# Tuning a minibinder against NusG, swap by swap

The target is the transcription termination/antitermination protein NusG from Clostridiaceae.

Target sequence: MSWYAIFVKTGEEDVVGQYIHYHFHQSEYNLIIPKKKMNERREGKLYSVVKTLFPGYVFINIEMSVNMYYIINQIPKVYKILNNSCEFYSKINNAEIEPILRLIPENNIIDYSKVFMENSKIHVESGPLKGFEGLIKKIDKRKSRAKIALNFMGSEKLVELGIELITLADEKNKYK

Starting minibinder: QLYTDEEAIREVRKLIRENPGASEEEIYELFYRYTKKSGPDKEADLRYARIFLEVYDEWKASQ

Structure prediction before any mutation:
């Protein structure tokens, strides 16, 4: 079985997932629509919201066939299965999909990571980004977000994840 | 321009005949290249996929 990316109308990812569940037996596929928690500020107040990690994309692990390709492409709001120019569907390289899968917990919602700064370096105390510090390109302290770089179908994607910024004192005091 | 249904059917049968032992996917990749268009055309791609499946399934059932 291999991973494929289904390009869909933004905001319709869950609806497309429901159609896939209707058309295939659960034993034939695994499907993920990765989501993330983020802070949003509305009228001066801070809210925690859940957003799609890759808007417009549904990931499916399946033994792909022409028949399955045909069924998926008939689903409303599906644009295509991502492909190279000479193919009609293309596998996602394991090197690209494995970091994404490791970030995603069992409930498919990436929670906040606790991060702190020491000597202008970013450190992850806990959470999904622990062990993935090298993916972090930038911290936005005001919005409590980290920009990370993920590779996807041969290109680099910058995605924002929610963080909780803590102080070095906070990190040391948690063991008292 | 698009190939007619009859032209597409003949090409699928030809590809099956010329590629003994090839998988369904391998034959469809050859057929997809035959139908290749310079831009995206989802309706054409779905039409060609339906034609391929009908011809290939008919051939498979006859074996």
């Amino acid at each position: 079985m291999s991973w494929y990316a289904i390009f869909v109308k933004t905001g319709e990812e869950d609806v497309v997932g429901q159609y896939i569940h209707y058309h295939f037996h659960q034993s034939e596929y695994n499907l993920i629509i990765p989501k993330k928690k983020m802070n949003e500020r509305r009228e001066g107040k801070l809210y925690s919201v859940v957003k799609t990690l890759f808007p417009g994309y549904v990931f499916i692990n399946i033994e792909m066939s022409v028949n399955m390709y045909y069924i998926i492409n008939q689903i409303p709001k599906v644009y295509k299965i991502l492909n190279n120019s000479c193919e009609f569907y293309s596998k996602i390289n394991n090197a690209e999909i494995e970091p994404i899968l490791r970030l995603i917990p069992e409930n498919n919602i990436i929670d906040y990571s606790k991060v702190f700064m020491e000597n202008s370096k970013i450190h992850v105390e806990s959470g999904p980004l622990k062990g993935f510090e090298g993916l972090i390109k930038k911290i936005d302290k005001r919005k409590s977000r980290a920009k990370i770089a993920l590779n996807f179908m041969g290109s680099e994607k910058l995605v924002e994840l929610g963080i909780e910024l803590i102080t070095l004192a906070d990190e040391k005091n948690k063991y008292k | 321009q698009l190939y007619t249904d009859e032209e597409a059917i003949r090409e699928v049968r030809k590809l099956i005949r010329e590629n003994p032992g090839a998988s369904e996917e391998e034959i469809y990749e050859l057929f997809y290249r035959y139908t290749k268009k310079s831009g995206p055309d989802k309706e054409a791609d779905l039409r060609y996929a339906r034609i391929f499946l009908e011809v290939y399934d008919e051939w498979k059932a006859s074996q």

All the structures and binding outcomes here are computed predictions, not measurements.

## Y28E

Would dropping Y28E from the panel mean missing a better binder? No, predicted binding declines. The swap replaces an aromatic ring in the binder's second helix with a negative charge. Neither version settles into a reliable position on the target, so there are no contacts to explain the decline. The starting design remains the current lead.

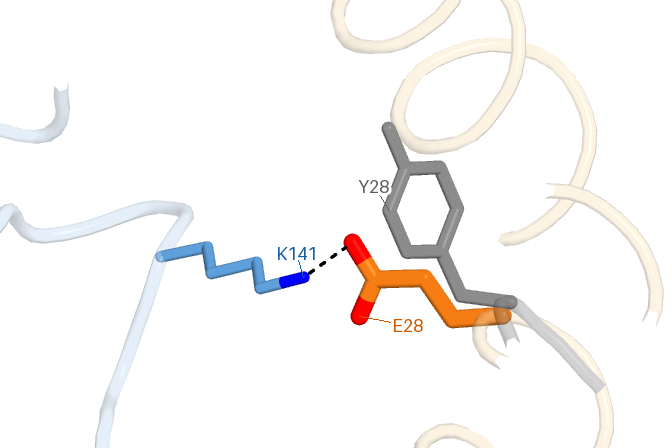
Y28E near target Lys141, with the old binder laid onto the new pose, the old side chain in gray, the new one in orange and the target in blue. These views use one predicted model apiece and draw its polar contacts as dashes; a bond that most other predictions lack is treated as absent in the text.

## L46F

Would L46F strengthen how the binder grips the target? No, the modelled grip weakens. This puts a larger, aromatic side chain in the binder's third helix. The binding position is uncertain both before and after, which leaves the cause open. Leu46 stays.

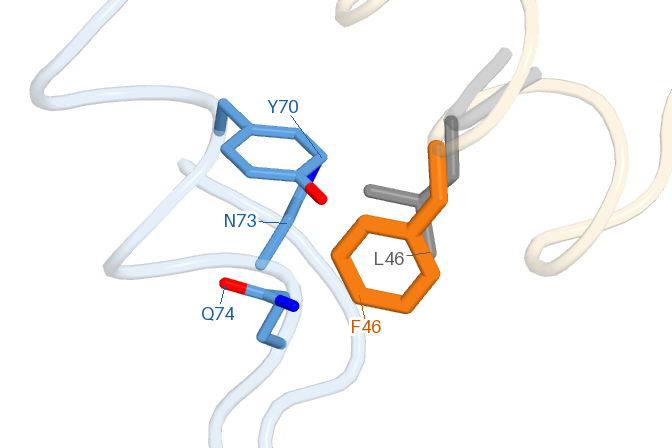
L46F with target Tyr70, Asn73 and Gln74.

## Y28F

Is the Y28F variant a stronger binder? Yes, it is predicted to be stronger, and it becomes the current lead. Removing a single hydroxyl gives the binder a well-defined pose, with its Phe28 nestled against target Val66, Tyr69, Phe88 and Tyr89. That patch is largely hydrophobic, so it plausibly welcomes a bare ring more than tyrosine's hydroxyl or glutamate's charge, both of which are costly to bury.

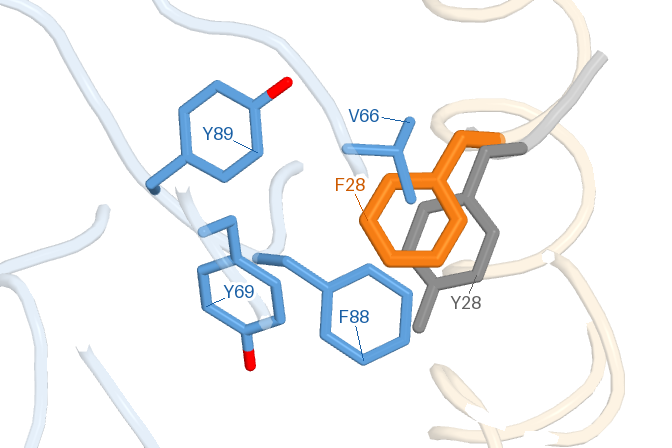
Y28F with target Val66, Tyr69, Phe88 and Tyr89.

## Y32R, D45L and L53N

Would passing over Y32R, D45L and L53N cost us a better binder? No, predicted binding falls sharply and the pose becomes uncertain. In the current lead, Tyr32 lies along the target loop from Ser85 to Phe88, Asp45 touches target Phe88, and Leu53 rests on target Val66, Asn67 and Tyr70. Giving up both a broad ring and a greasy leucine could remove much of that packing, though no one swap can be blamed.

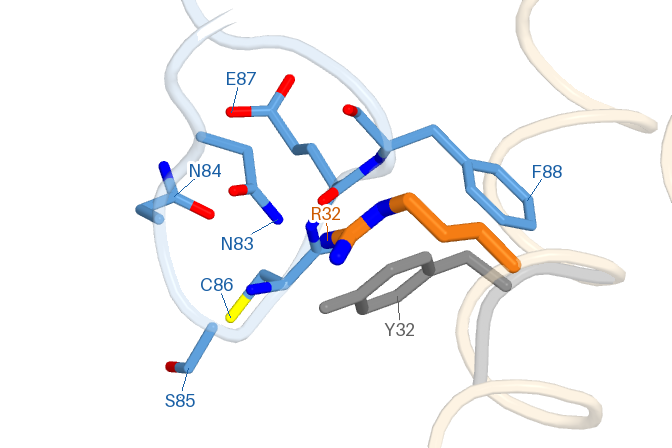
Y32R beside target residues Asn83 to Phe88, with the variant laid onto the earlier design's pose.

## L46Y and R50H

Would L46Y with R50H tighten the grip? No, the computed grip is far weaker, with no dependable pose. Binder Leu46 sits against target Tyr70, Asn73 and Gln74, and binder Arg50 also leans on Tyr70. Two rigid rings may fit this stretch of target helix less well than the more flexible side chains they replace. Neither swap is kept.

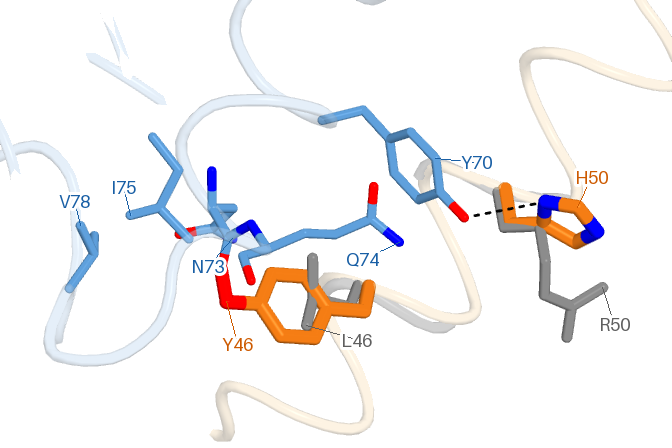
L46Y and R50H with target Tyr70, Asn73, Gln74, Ile75 and Val78.

## D45E and L46I

Does the variant with D45E and L46I bind more strongly? Yes, in the prediction it does, and both swaps join the current lead. Binder Asp45 touched target Phe88, whereas Glu45, one carbon longer, hydrogen-bonds to target Tyr69. Binder Ile46 keeps leucine's neighbours on the target: Tyr70, Asn73 and Gln74.

Elsewhere, binder Lys36 gains a hydrogen bond to the backbone of target Ser85 and binder Ala49 meets target Tyr70, while binder Lys42 loses its bond to the backbone of target Ile75. Glutamate's extra reach is an appealing explanation, but the two swaps share the credit.

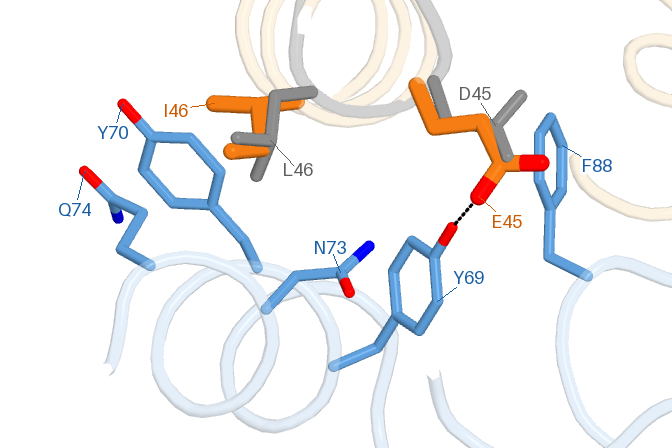
L46I and D45E with target Tyr69, Tyr70, Asn73, Gln74 and Phe88.

## E29F and L53H

If we skip E29F and L53H, do we miss an improvement? No, expected binding drops steeply and the binder no longer docks convincingly. E29F removes a negative charge close to target Glu87, which ought to ease repulsion. But L53H puts a polar ring where leucine covered target Val66, Asn67 and Tyr70, and that may outweigh any benefit. The pair is set aside.

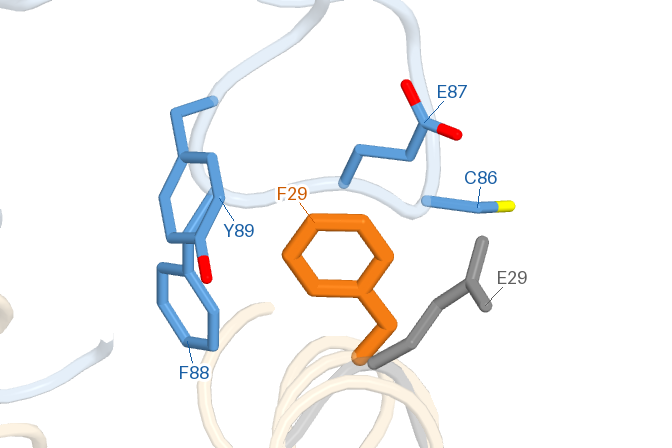
E29F with target Cys86, Glu87, Phe88 and Tyr89.

## R50W and F52Y

Would R50W and F52Y give the binder a firmer hold? No, the predicted hold is much weaker, and the pose is no longer trustworthy. Tryptophan adds rigid bulk where binder Arg50 met target Tyr70, and tyrosine adds a hydroxyl where binder Phe52 met the nonpolar target Val66. Either could spoil the fit, so the cause is unresolved. The current lead stands.

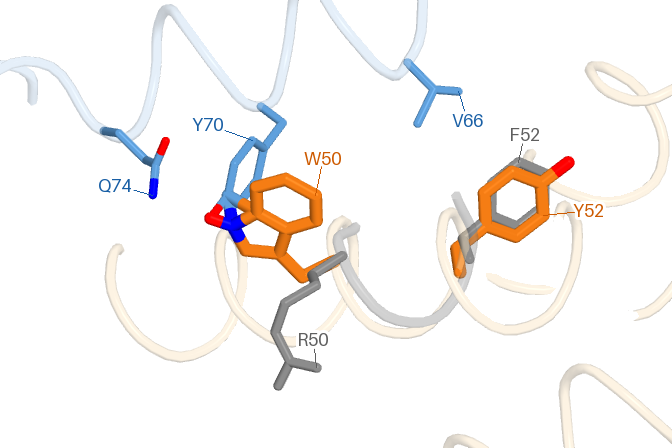
R50W and F52Y with target Val66, Tyr70 and Gln74.

## E25N, E29K and P40R

Is the variant carrying E25N, E29K and P40R a stronger binder? Yes, it is predicted to be far stronger, and it takes over as the current lead. Binder Glu25 only grazed target Met64 and Tyr89, while Asn25 hydrogen-bonds to Tyr89. Binder Glu29 sat near the like charge of target Glu87, while Lys29 lies against Cys86 and Glu87. Position 40, in a binder loop, makes no lasting contact as either proline or arginine.

A new hydrogen bond and the removal of a repulsion are the likeliest reasons, although the three contributions can't be separated.

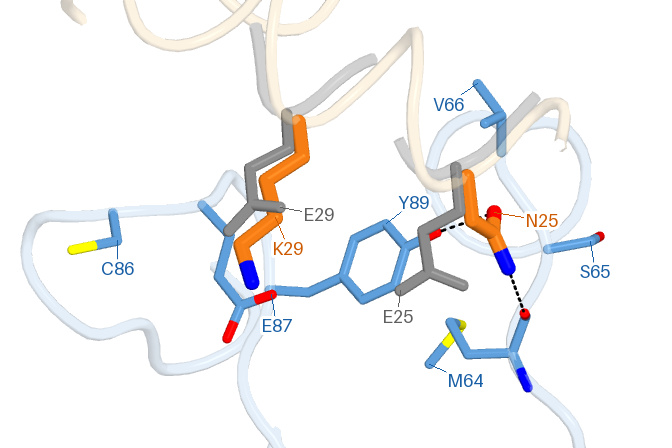
E25N and E29K with target Met64, Ser65, Val66, Cys86, Glu87 and Tyr89.

## F28M, F52M and L53V

Would leaving out F28M, F52M and L53V mean losing a better binder? No, computed binding is far poorer and the pose becomes doubtful. All three original binder residues touch target Val66, with Phe28 also reaching the target's aromatic cluster. The replacements are still hydrophobic, but two flat rings become flexible chains and leucine gets shorter. This suggests that shape matters as well as greasiness. None carries forward.

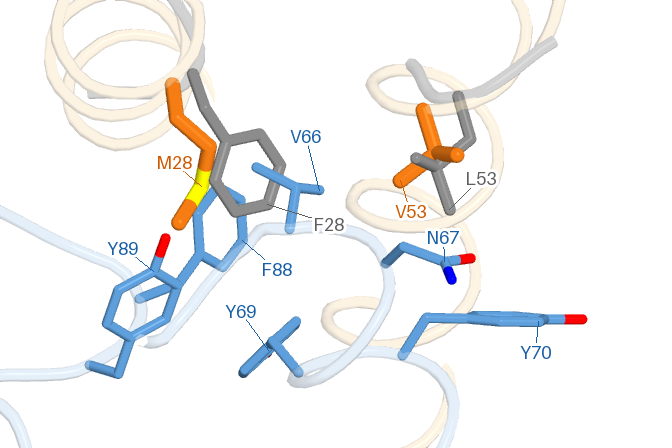
F28M and L53V with target Val66, Asn67, Tyr69, Tyr70, Phe88 and Tyr89.

## F31H

Would F31H improve the grip? No, the modelled grip weakens, so Phe31 stays. Binder His31 still touches target Phe88, just as phenylalanine did. With the partner unchanged, the likely difference is the quality of the contact: a smaller, more polar ring is a poorer match for a hydrophobic one.

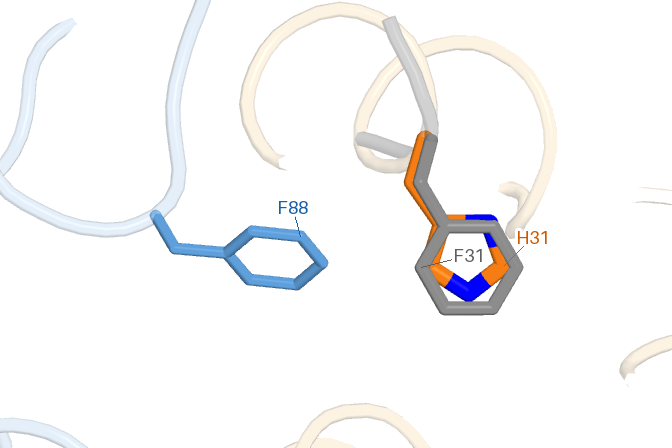
F31H with target Phe88.

## E24R, R40Q and L53F

Do E24R, R40Q and L53F make a stronger binder? No, the prediction is for a much weaker one, without a settled pose. Binder Glu24 rested against target Val66, and binder Arg40 had no consistent partner. Phenylalanine at 53 keeps the hydrophobic character but may be too bulky for leucine's seat on target Val66, Asn67 and Tyr70. The charge reversal at 24 could also contribute. The current lead is unchanged.

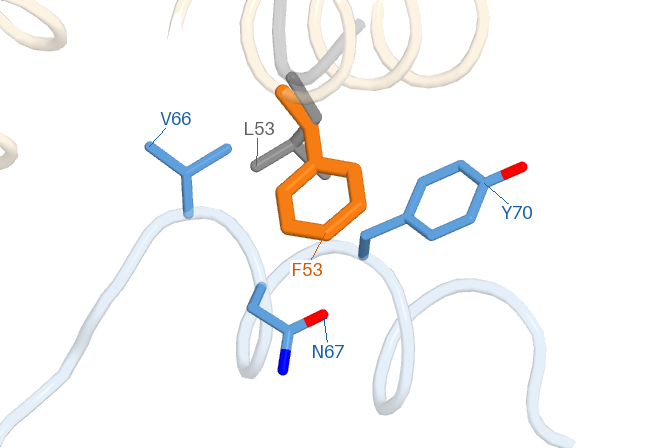
L53F with target Val66, Asn67 and Tyr70.

## Y32M and L53K

Would we overlook a better binder by dropping Y32M and L53K? No, predicted binding suffers badly, and no reliable pose remains. Methionine lacks the flat face that binder Tyr32 lays along target Ser85 to Phe88, and lysine brings a charge to the spot beside target Val66 and Tyr70. Both are plausible liabilities, and neither is kept.

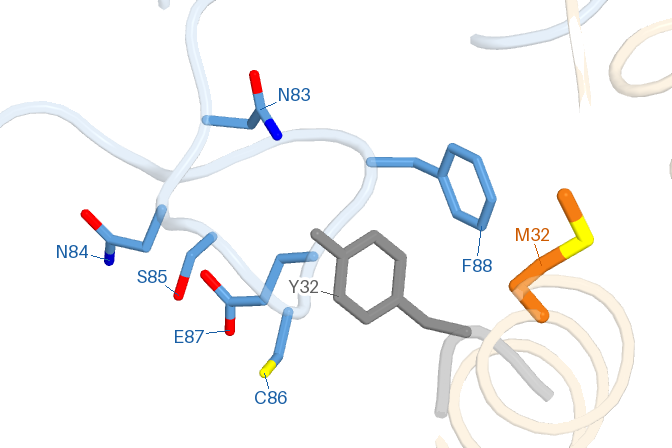
Y32M with target residues Asn83 to Phe88.

## Q1M and D41N

Would Q1M and D41N strengthen the hold on the target? No, predicted binding stays roughly where it was. Both positions lie in binder loops and make no sustained target contact before or after, which fits the lack of effect. The current lead stays as it is.

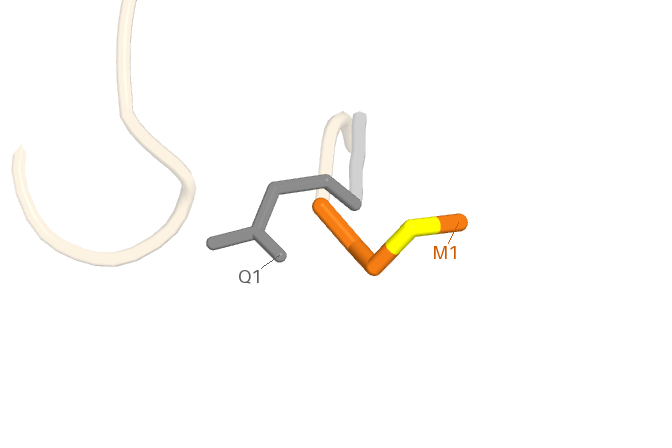
Q1M, with no target residue close enough to draw.

## E24Q, F28S and K29R

Is the variant with E24Q, F28S and K29R a stronger binder? No, it is expected to be weaker. Binder Ser28 keeps only target Phe88, losing the ring's contacts with Val66, Tyr69 and Tyr89. Binder Gln24 merely brushes target Ser65 and Val66, and binder Arg29 keeps target Glu87 but lets go of Cys86.

There are gains too: binder Arg33 reaches target Cys86, and binder Lys36 adds contact and hydrogen bonding with target Ser85. These apparently don't make up for the lost packing, and the variant is set aside.

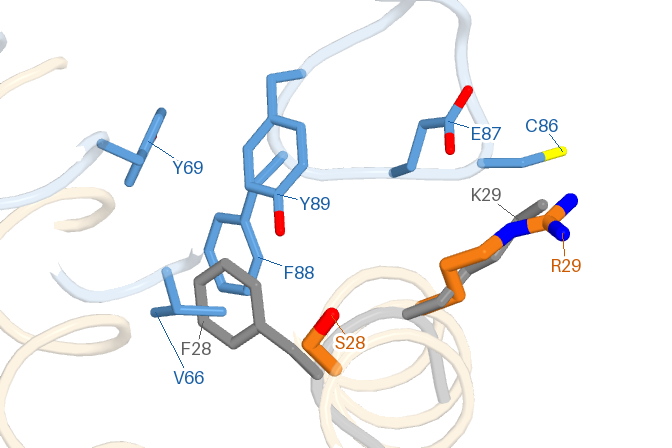
F28S and K29R with target Val66, Tyr69, Cys86, Glu87, Phe88 and Tyr89.

## R10E and T35A

Would dropping R10E and T35A mean missing a better binder? No, computed binding is about the same, so neither is adopted. Position 10, in the binder's first helix, has no stable target contact with either charge. Binder Ala35 touches target Phe88 as threonine did, suggesting that a small side chain is enough here.

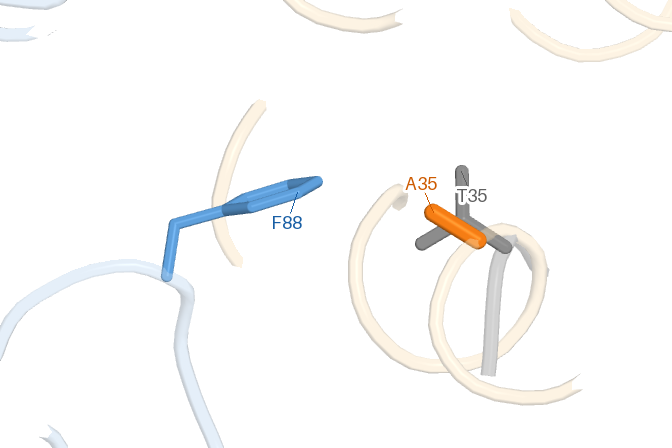
T35A with target Phe88.

## R10E and D41N

Would R10E paired with D41N firm up the grip? No, the predicted grip hardly changes, and the current lead stands. Both swaps alter the binder's charge, but at positions that don't steadily engage the target in either form.

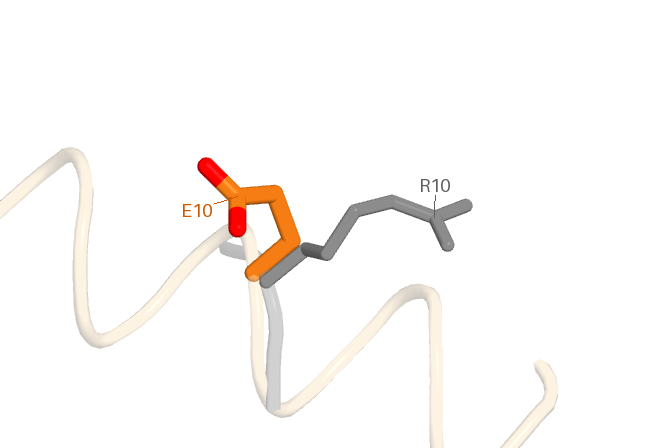
R10E, with no target residue close enough to draw.

## What this target wants

The best design overall carries E25N, Y28F, E29K, P40R, D45E and L46I. It has a well-defined modelled interface and is predicted to bind far better than the start.

Final sequence: QLYTDEEAIREVRKLIRENPGASENEIFKLFYRYTKKSGRDKEAEIRYARIFLEVYDEWKASQ

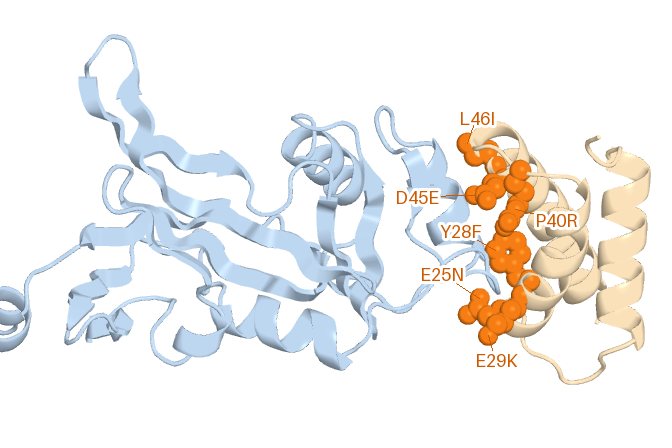
The final complex, with the target in pale blue, the binder in pale orange and the side chains that differ from the start as orange spheres.

The predictions favor a hydrophobic core built from the binder's second and third helices. The clearest single-swap evidence is for phenylalanine at 28, against target Val66, Tyr69, Phe88 and Tyr89, and at 31, against target Phe88. Binder Tyr32 covers the target's Ser85 to Phe88 loop, binder Glu24 and Phe52 meet target Val66, and binder Ile46, Ala49, Arg50 and Leu53 gather around target Tyr70. Leucine looks worth keeping at 53: every variant replacing it fares far worse in prediction, though each carries other swaps too.

Around that core, the predictions favor polar side chains that reach a partner. Binder Asn25 and Glu45 hydrogen-bond to target Tyr89 and Tyr69, and binder Lys29 sits by target Glu87. Binder Lys36 bonds to the target backbone at Ser85, and binder Lys42 does so at Asn73 and Val78.

They argue against polar or smaller replacements for the core rings and, more tentatively, against bulky rings at 46 and 50 or a negative charge facing target Glu87. The swaps tried at binder positions 1, 10, 35 and 41 make little predicted difference.